Biochemist: This site on a bacterial toxin is mostly helical, with a few hydrophobic side chains scattered among glutamates, lysines and serines. How does a minibinder cover the greasy spots while satisfying their polar neighbours?

The target sequence: MTKKCNYSFSAEKNYKLISERKVSFEEIISVIESNCLLDIIEHPNPNKYSEQKMYIVKFNEYAYLVPFISEVDRAVFLKTIIPRHKATQKYLKIGKSNEK

The 88-residue starting binder: QKKKKKLSKKEKKMLKYMMEYLKFAHEKIKKYRKKSGSDYNPKLFKMFKKRMKQTLKDMYKLAKKMGKGGKKVKKKIKYYKKELKKAQ

Backbone model:
């Protein structure tokens, strides 16, 4: 039996993300809970950010990296939402006919 | 016109963000309520409504602190409260 995660985030960070990037934690959580994750990866700098993982989330035809910290009892704290061109290319295969 | 001698720089910046959030969330509740098409999402509709209500409460506290300078903010609060009642 799989129990759902309890997501949390900073309200101040959410306001900044909406203002600067037009994306919200609420929308990202909805994608995660709908089993529409593209991937979950380790932080690329594990020596400095150990225990951090990142969701890779498709939203509005773009891929976002969502760093998070897992805690006990399936508590998950979302740190930020990062639009990433390279992830969009890798996971959404946008605009590519030449694979050579 | 004299206003907002009482808001700190941090409070002024937060108020600006809250104003932008209300515009953003108002568009989102209209989007996610539409029953036709792929945008219908009652969970997000409810989440944004709850979020807007709390944001309006926080904005009202700042507007009261501003005294006369908060009149424009209170007018915005009344507008969005009316829009939230329509969305229920």
């Amino acid at each position: 039996m799989t129990k759902k995660c309890n997501y949390s985030f900073s309200a101040e960070k959410n306001y900044k993300l909406i203002s600067e990037r037009k994306v919200s934690f609420e929308e990202i959580i909805s994608v995660i809970e709908s089993n529409c994750l593209l991937d979950i990866i380790e932080h690329p700098n594990p020596n400095k950010y150990s225990e951090q993982k990142m969701y890779i989330v498709k939203f509005n035809e773009y891929a976002y990296l969502v760093p998070f910290i897992s805690e006990v009892d399936r508590a998950v704290f979302l740190k930020t939402i990062i639009p990433r061109h390279k992830a969009t290319q890798k996971y959404l295969k946008i605009g590519k006919s030449n694979e050579k | 016109q004299k206003k907002k001698k009482k808001l700190s720089k941090k409070e002024k910046k937060m108020l600006k963000y809250m104003m932008e959030y209300l515009k953003f969330a108002h568009e989102k509740i209209k989007k996610y309520r539409k029953k036709s098409g792929s945008d219908y999402n009652p969970k997000l509709f409810k989440m944004f409504k709850k979020r807007m209500k709390q944001t309006l409460k926080d904005m009202y506290k700042l507007a009261k602190k501003m005294g006369k300078g908060g009149k424009k903010v209170k007018k915005k609060i009344k507008y969005y409260k009316k829009e939230l009642k329509k969305a229920q």

Structural biologist: We can compare each trial with the best design so far, the reference. All structures and outcomes here are computed, and none is measured.

Biochemist: The first change is Phe45→Ala, in the binder's second helix. What does the phenylalanine touch?

Structural biologist: That is unclear, because the starting binder cannot be placed reliably. The change is predicted to stabilize the complex greatly, and this becomes the reference. Ala45 makes no consistent target contact, so any explanation is indirect: perhaps losing the ring lets the helices settle differently.

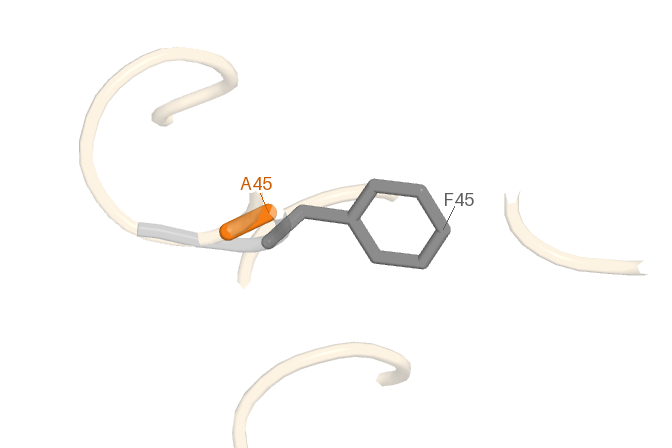
Phe45→Ala, with the old side chain gray and the new one orange; target residues, blue in close-ups, are too distant to appear. Only one of the repeated predictions is pictured each time, with dashes for its possible hydrogen bonds; the text goes by what most predictions agree on, which may be fewer bonds.

Biochemist: What about Tyr21→Glu/Phe24→Tyr, in the first helix?

Structural biologist: Tyr21 rests on the target's Tyr15 and Ile18 and hydrogen-bonds to its Glu26, while Phe24 covers its Ile18, Lys22 and Ser24. The prediction is a large destabilization. Tyr24 gains hydrogen bonds to target Glu27 and the Lys22 backbone, but Glu21 loses the bond to Glu26. An acid beside that acid is a plausible cost.

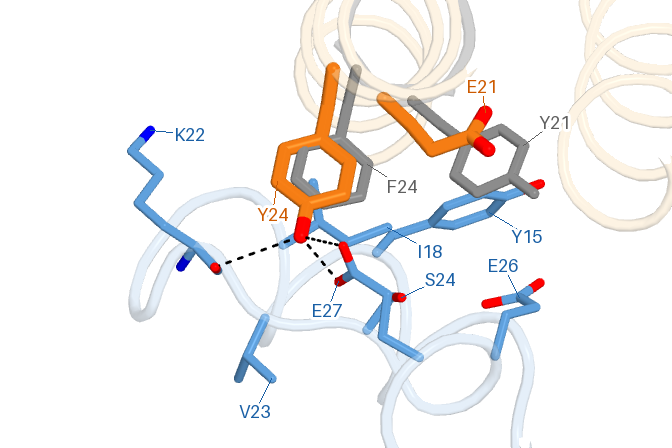
Tyr21→Glu/Phe24→Tyr beside target Tyr15, Ile18, Lys22, Glu26 and Glu27.

Biochemist: And Met14→Val/Glu20→Leu/Thr55→Trp?

Structural biologist: Met14 lies against target Glu12 and Tyr15, Glu20 hydrogen-bonds to target Ser19, and Thr55, in the second helix, grazes Tyr15. Together these changes are predicted to destabilize the complex greatly. Leu20 and Trp55 meet Ser19 and Tyr15 respectively, but Val14 disengages and binder Met18 leaves Tyr15. Packing around that ring probably suffers.

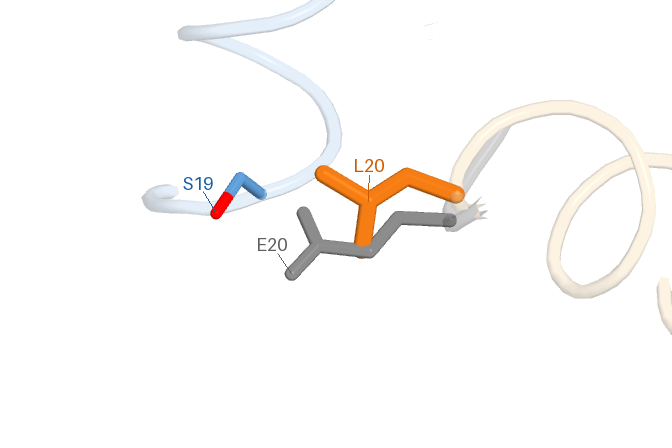
Glu20→Leu beside target Ser19.

Biochemist: How does Tyr17→Asp/Phe24→Leu/Arg51→Lys fare?

Structural biologist: Tyr17, in the first helix, touches target Tyr15, Lys16 and Ser19. Phe24 covers the Ile18 patch, and Arg51, in the second helix, meets target Phe9 and pairs with Glu26. A much less stable complex is predicted. Asp17 keeps only Tyr15, Leu24 only Ile18, and Lys51 lacks the salt bridge. Removing both rings may uncover too much surface.

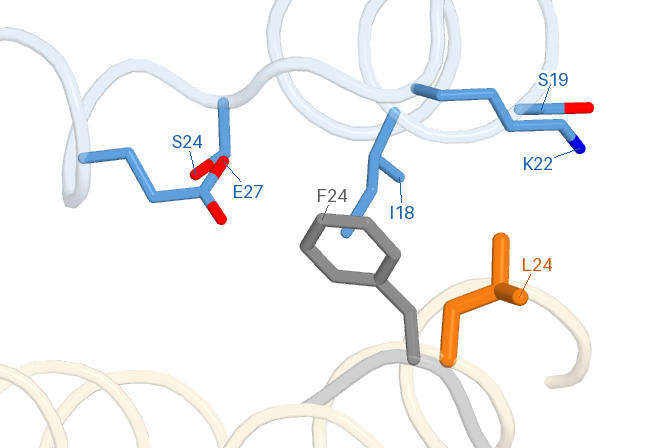
Phe24→Leu near target Ile18, Lys22 and Ser24.

Biochemist: What happens with Tyr17→Arg/Glu20→Ile/Phe24→Tyr?

Structural biologist: The old residues line the target from Tyr15 to Ser24, with Glu20 bonded to Ser19. This set is predicted to stabilize the complex and is carried forward. Arg17 forms a salt bridge with the target's own Glu20, Ile20 leans on Ser19, and Tyr24 keeps the ring's contacts while hydrogen-bonding to target Glu27. Removing an acid near an acidic surface may help too, but the contributions cannot be separated here.

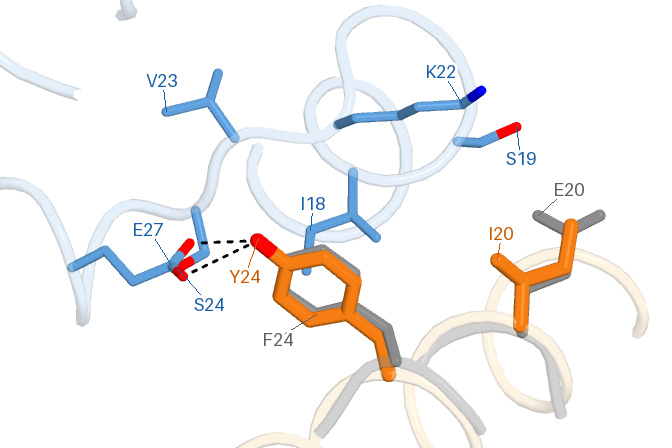
Glu20→Ile/Phe24→Tyr with target Ile18, Ser19, Lys22, Ser24 and Glu27.

Biochemist: What does Phe48→Asp do?

Structural biologist: Phe48, in the second helix, spreads over target Ser24, Glu26 and Glu27. This single change is predicted to destabilize the complex greatly. Asp48 only brushes Glu26, and binder Tyr21 loses its hydrogen bond there. Lost packing and repulsion between carboxylates are the likely reasons.

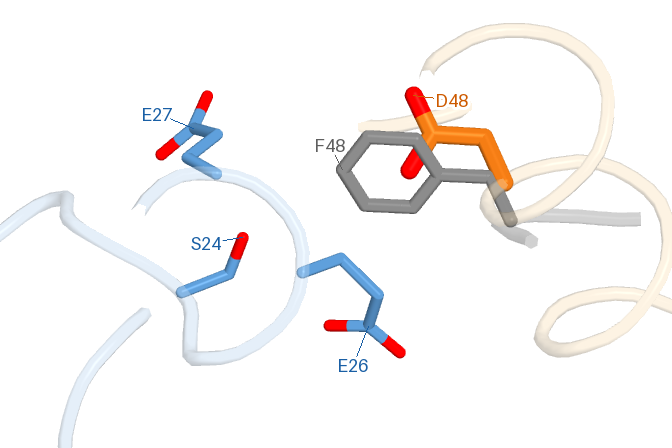
Phe48→Asp facing target Ser24, Glu26 and Glu27.

Biochemist: And Arg17→Gln/Ile20→Ser/Phe48→Leu?

Structural biologist: Arg17 pairs with target Glu20, Ile20 touches Ser19, and Phe48 covers those glutamates. Predicted stability falls sharply. Gln17 has no salt bridge, Ser20 hardly reaches Ser19, and Leu48 retains only Glu26. The smaller side chains seem to thin the interface in several places.

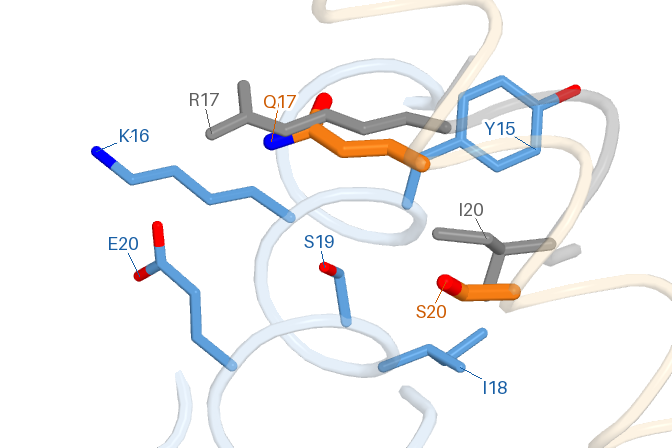
Arg17→Gln/Ile20→Ser near target Tyr15, Lys16, Ser19 and Glu20.

Biochemist: How about Phe48→Ile/Thr55→Ile?

Structural biologist: Phe48 holds the same patch, and Thr55 in this reference hydrogen-bonds to target Tyr15. The pair is predicted to destabilize the complex greatly. Ile55 touches Tyr15 without that bond, and Ile48 just skims Glu26. Hydrophobicity alone may not replace a broad, flat ring, though both changes could contribute.

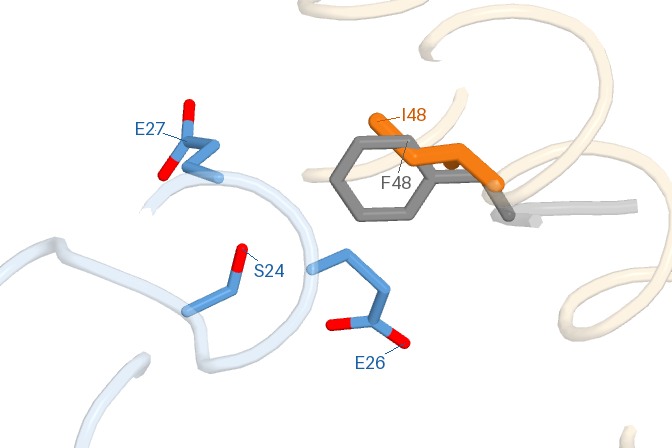
Phe48→Ile facing target Ser24, Glu26 and Glu27.

Biochemist: What comes of Arg17→Lys/Lys28→Met/Arg51→Lys?

Structural biologist: Arg17 and Lys28, both in the first helix, form salt bridges with target Glu20 and Glu27, while Arg51 lies against target Phe9 and Glu26. A large destabilization is predicted. Lys51 keeps its partners, but Lys17 touches only Tyr15 and Met28 scarcely meets Glu27. Losing both charge pairs may be the cause.

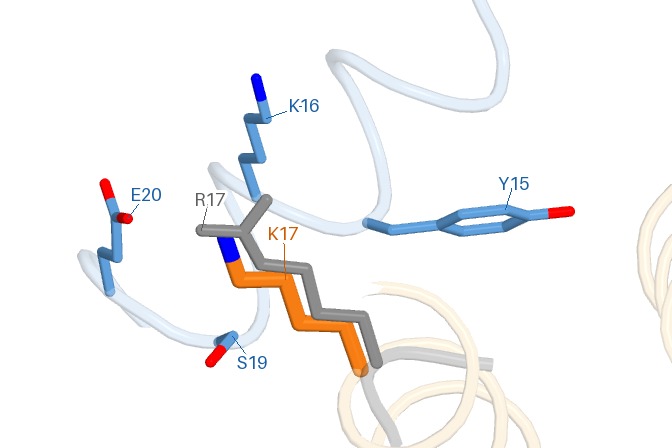
Arg17→Lys near target Tyr15, Lys16 and Glu20.

Biochemist: And Arg17→Lys/Thr55→Ser?

Structural biologist: Arg17 bridges to target Glu20, and Thr55 bonds to target Tyr15. Predicted stability is about the same, so the reference stays. Lys17 lies along Tyr15, Lys16 and Ser19, and Ser55 preserves the hydrogen bond. The Glu20 bridge thus looks dispensable, which shifts suspicion in the previous trial toward binder positions 28 and 51.

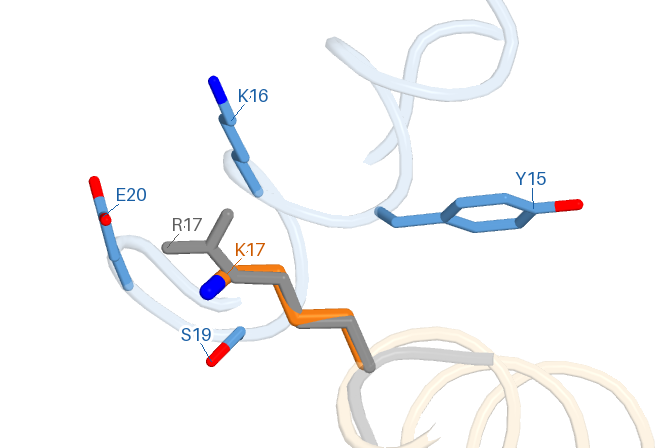
Arg17→Lys with target Tyr15, Lys16, Ser19 and Glu20.

Biochemist: What about Asp58→Asn, in the second helix?

Structural biologist: Asp58 makes only glancing contact with target Tyr15. The change is predicted to leave stability essentially unaltered and is not kept. Asn58 has no lasting partner, as might be expected at the rim.

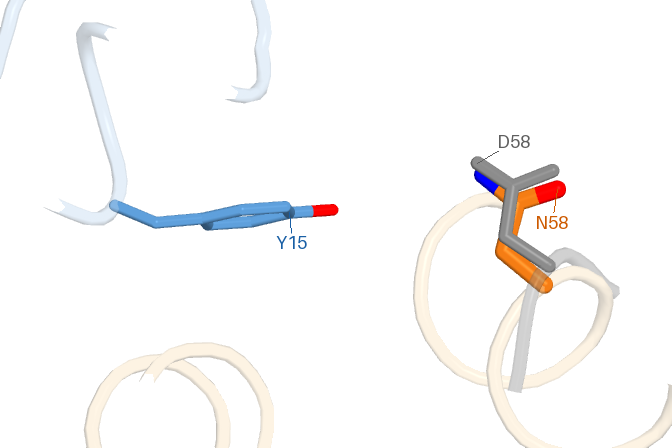
Asp58→Asn near target Tyr15.

Biochemist: How does Lys28→His/Arg51→Thr compare?

Structural biologist: Lys28 pairs with target Glu27, and Arg51 touches target Phe9 and Glu26. This trial is predicted to destabilize the complex. His28 and Thr51 hydrogen-bond to Glu27 and Glu26 respectively, which perhaps fails to repay the lost salt bridge and packing.

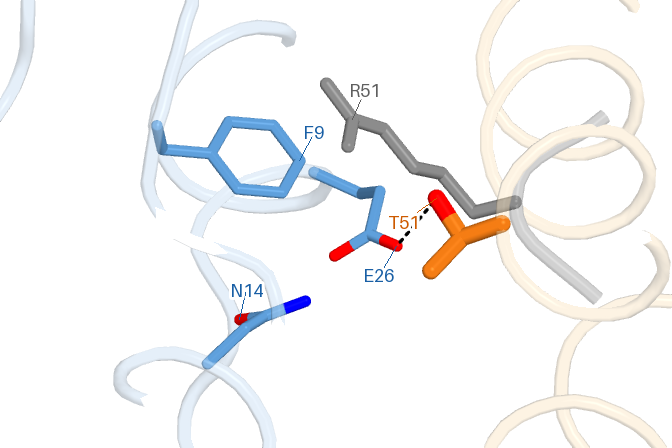
Arg51→Thr near target Phe9, Asn14 and Glu26.

Biochemist: And Met14→Ser/Met18→Leu/Arg51→Glu?

Structural biologist: Both methionines lie on target Tyr15, Met14 also meets Glu12, and Arg51 rests on Phe9 and Glu26. The complex is predicted to be far less stable. None of the new residues holds a consistent contact. Probably Tyr15 loses cover, and Glu51 may be repelled by target Glu26.

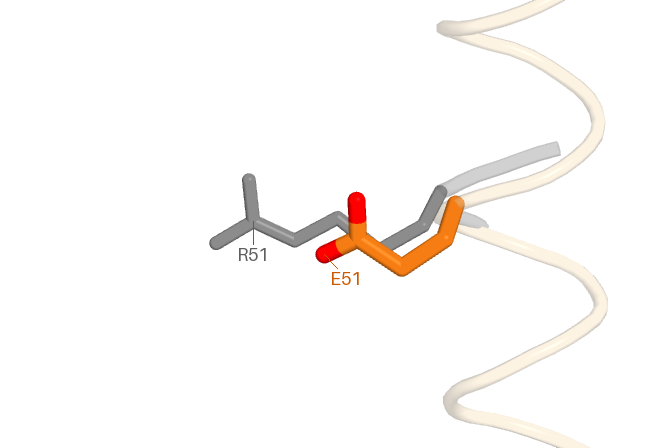
Arg51→Glu, with the old binder superimposed on the new pose and no target residue near enough to draw.

Biochemist: What does Met14→Leu/Arg51→Asn give?

Structural biologist: Met14 starts on target Glu12 and Tyr15, and Arg51 on target Phe9 and Glu26. These changes are predicted to stabilize the complex, and both enter the reference. Leu14 keeps methionine's partners, unlike valine or serine earlier, and Asn51 hydrogen-bonds to Glu26. Leucine may offer similar packing with less flexibility. Thr51 also bonded to Glu26, so that bond alone does not explain the gain.

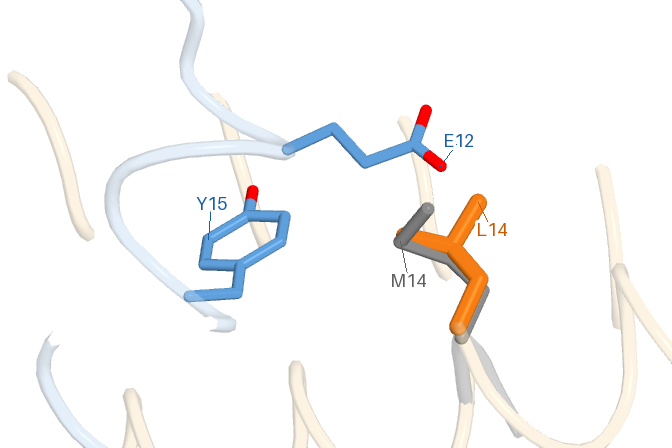
Met14→Leu beside target Glu12 and Tyr15.

Biochemist: What about Tyr21→Trp/Leu44→Ser/Phe48→Lys?

Structural biologist: Tyr21 links target Tyr15, Ile18 and Glu26. Leu44, in the second helix, covers target Glu26, Glu27 and Ser30, next to Phe48's patch. The prediction is a large destabilization, and the binder can no longer be placed reliably. New contacts are therefore unknown, but disturbing so much central packing is a plausible cause.

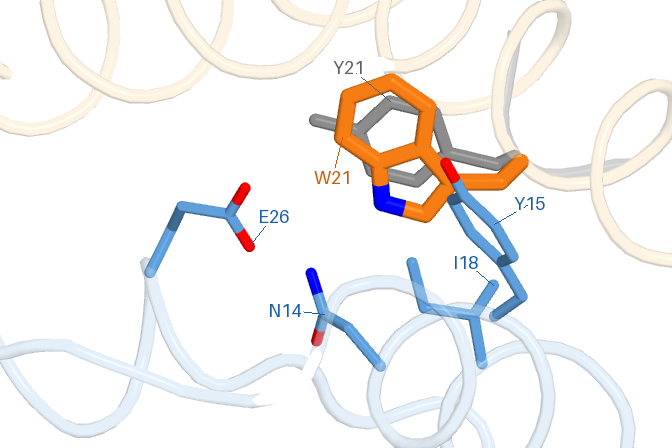
Tyr21→Trp with target Tyr15, Ile18 and Glu26.

Biochemist: And Tyr24→Phe/Gly69→Asp?

Structural biologist: Tyr24 covers the Ile18 patch and hydrogen-bonds to target Glu27, while Gly69, in the third helix, has no regular target partner. Predicted stability hardly moves, and the reference stands. Phe24 still touches Ile18 and Ser24, and Asp69 stays unengaged. The ring apparently matters more than its hydroxyl.

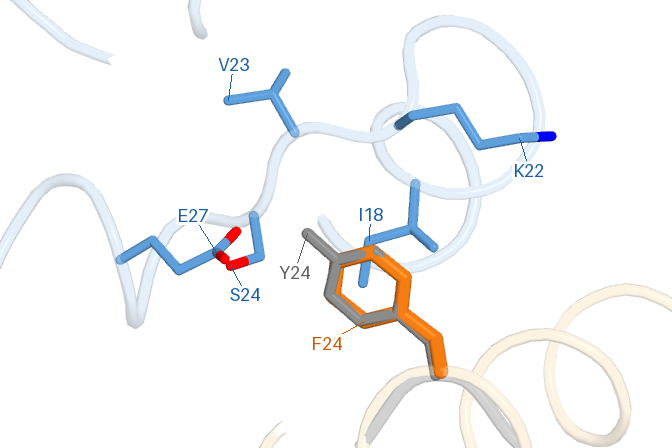
Tyr24→Phe near target Ile18, Lys22, Ser24 and Glu27.

Biochemist: How does Tyr21→Ile/Lys43→Asn/Met47→Asp fare?

Structural biologist: Tyr21 spans target Tyr15, Ile18 and Glu26. From the second helix, Lys43 pairs with target Glu33, and Met47 lies on target Glu26 and Ile29. The set is predicted to destabilize the complex greatly, leaving no trustworthy arrangement to inspect. Losing a ring and a salt bridge while adding an acid near Glu26 could all contribute.

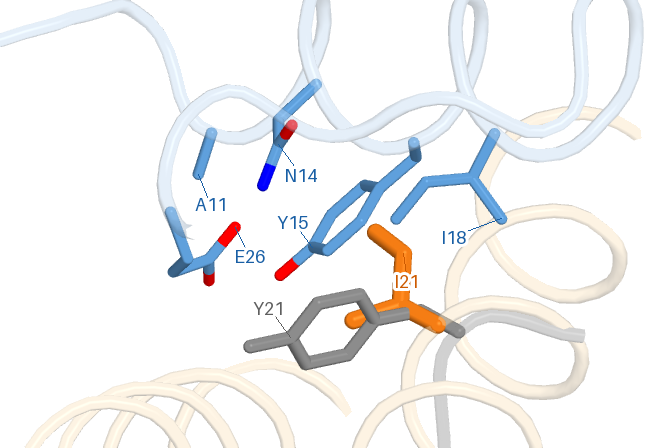
Tyr21→Ile, superimposed on the earlier design's pose, with target Tyr15, Ile18 and Glu26.

Biochemist: What does Arg17→Tyr do?

Structural biologist: Arg17 touches target Tyr15 and Lys16 and bridges to Glu20. The complex is predicted to be about as stable, so arginine stays. Tyr17 keeps Tyr15 and Lys16 and adds Ser19, suggesting that packing can stand in for the charge pair.

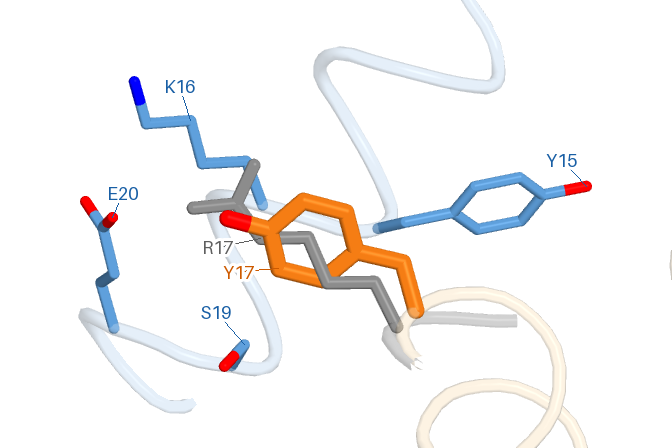
Arg17→Tyr near target Tyr15, Lys16, Ser19 and Glu20.

Biochemist: Which design is best overall?

Structural biologist: The one carrying Met14→Leu/Tyr17→Arg/Glu20→Ile/Phe24→Tyr/Phe45→Ala/Arg51→Asn. It has a confidently modelled interface, and its complex is predicted to be far more stable than the starting one.

Its sequence: QKKKKKLSKKEKKLLKRMMIYLKYAHEKIKKYRKKSGSDYNPKLAKMFKKNMKQTLKDMYKLAKKMGKGGKKVKKKIKYYKKELKKAQ

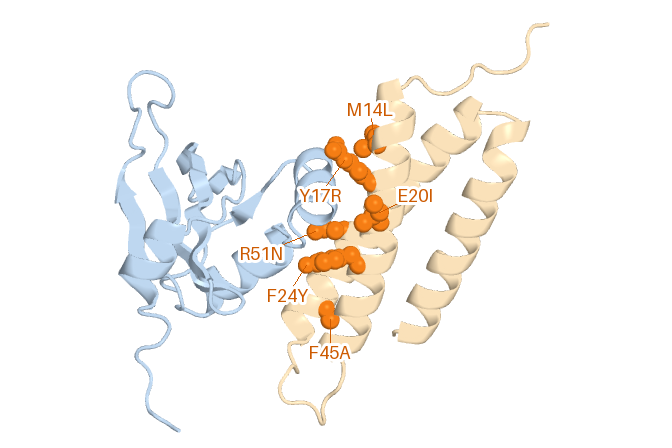
The final complex, with the target pale blue, the binder pale orange and side chains that differ from the start as orange spheres.

Biochemist: So what does this target want from a binder?

Structural biologist: The predictions favor two helices that lay broad side chains across the site and offer polar partners to its glutamates. On the binder, that means aromatic rings at 21, 24 and 48, with the clearest evidence for Phe48, and alanine over phenylalanine at 45. Leu14 and Met18 cover target Tyr15, Ile20 meets Ser19, and Leu44 and Met47 pack around Glu26. Position 17 accepts arginine, tyrosine or lysine, and 55 suits a small hydroxyl side chain. Binder Lys28, Lys43 and Asn51 partner target Glu27, Glu33 and Glu26, though none is changed alone.

The predictions disfavor trading the central rings for smaller side chains, uncovering target Tyr15, and pointing acids toward target Glu26 and Glu27.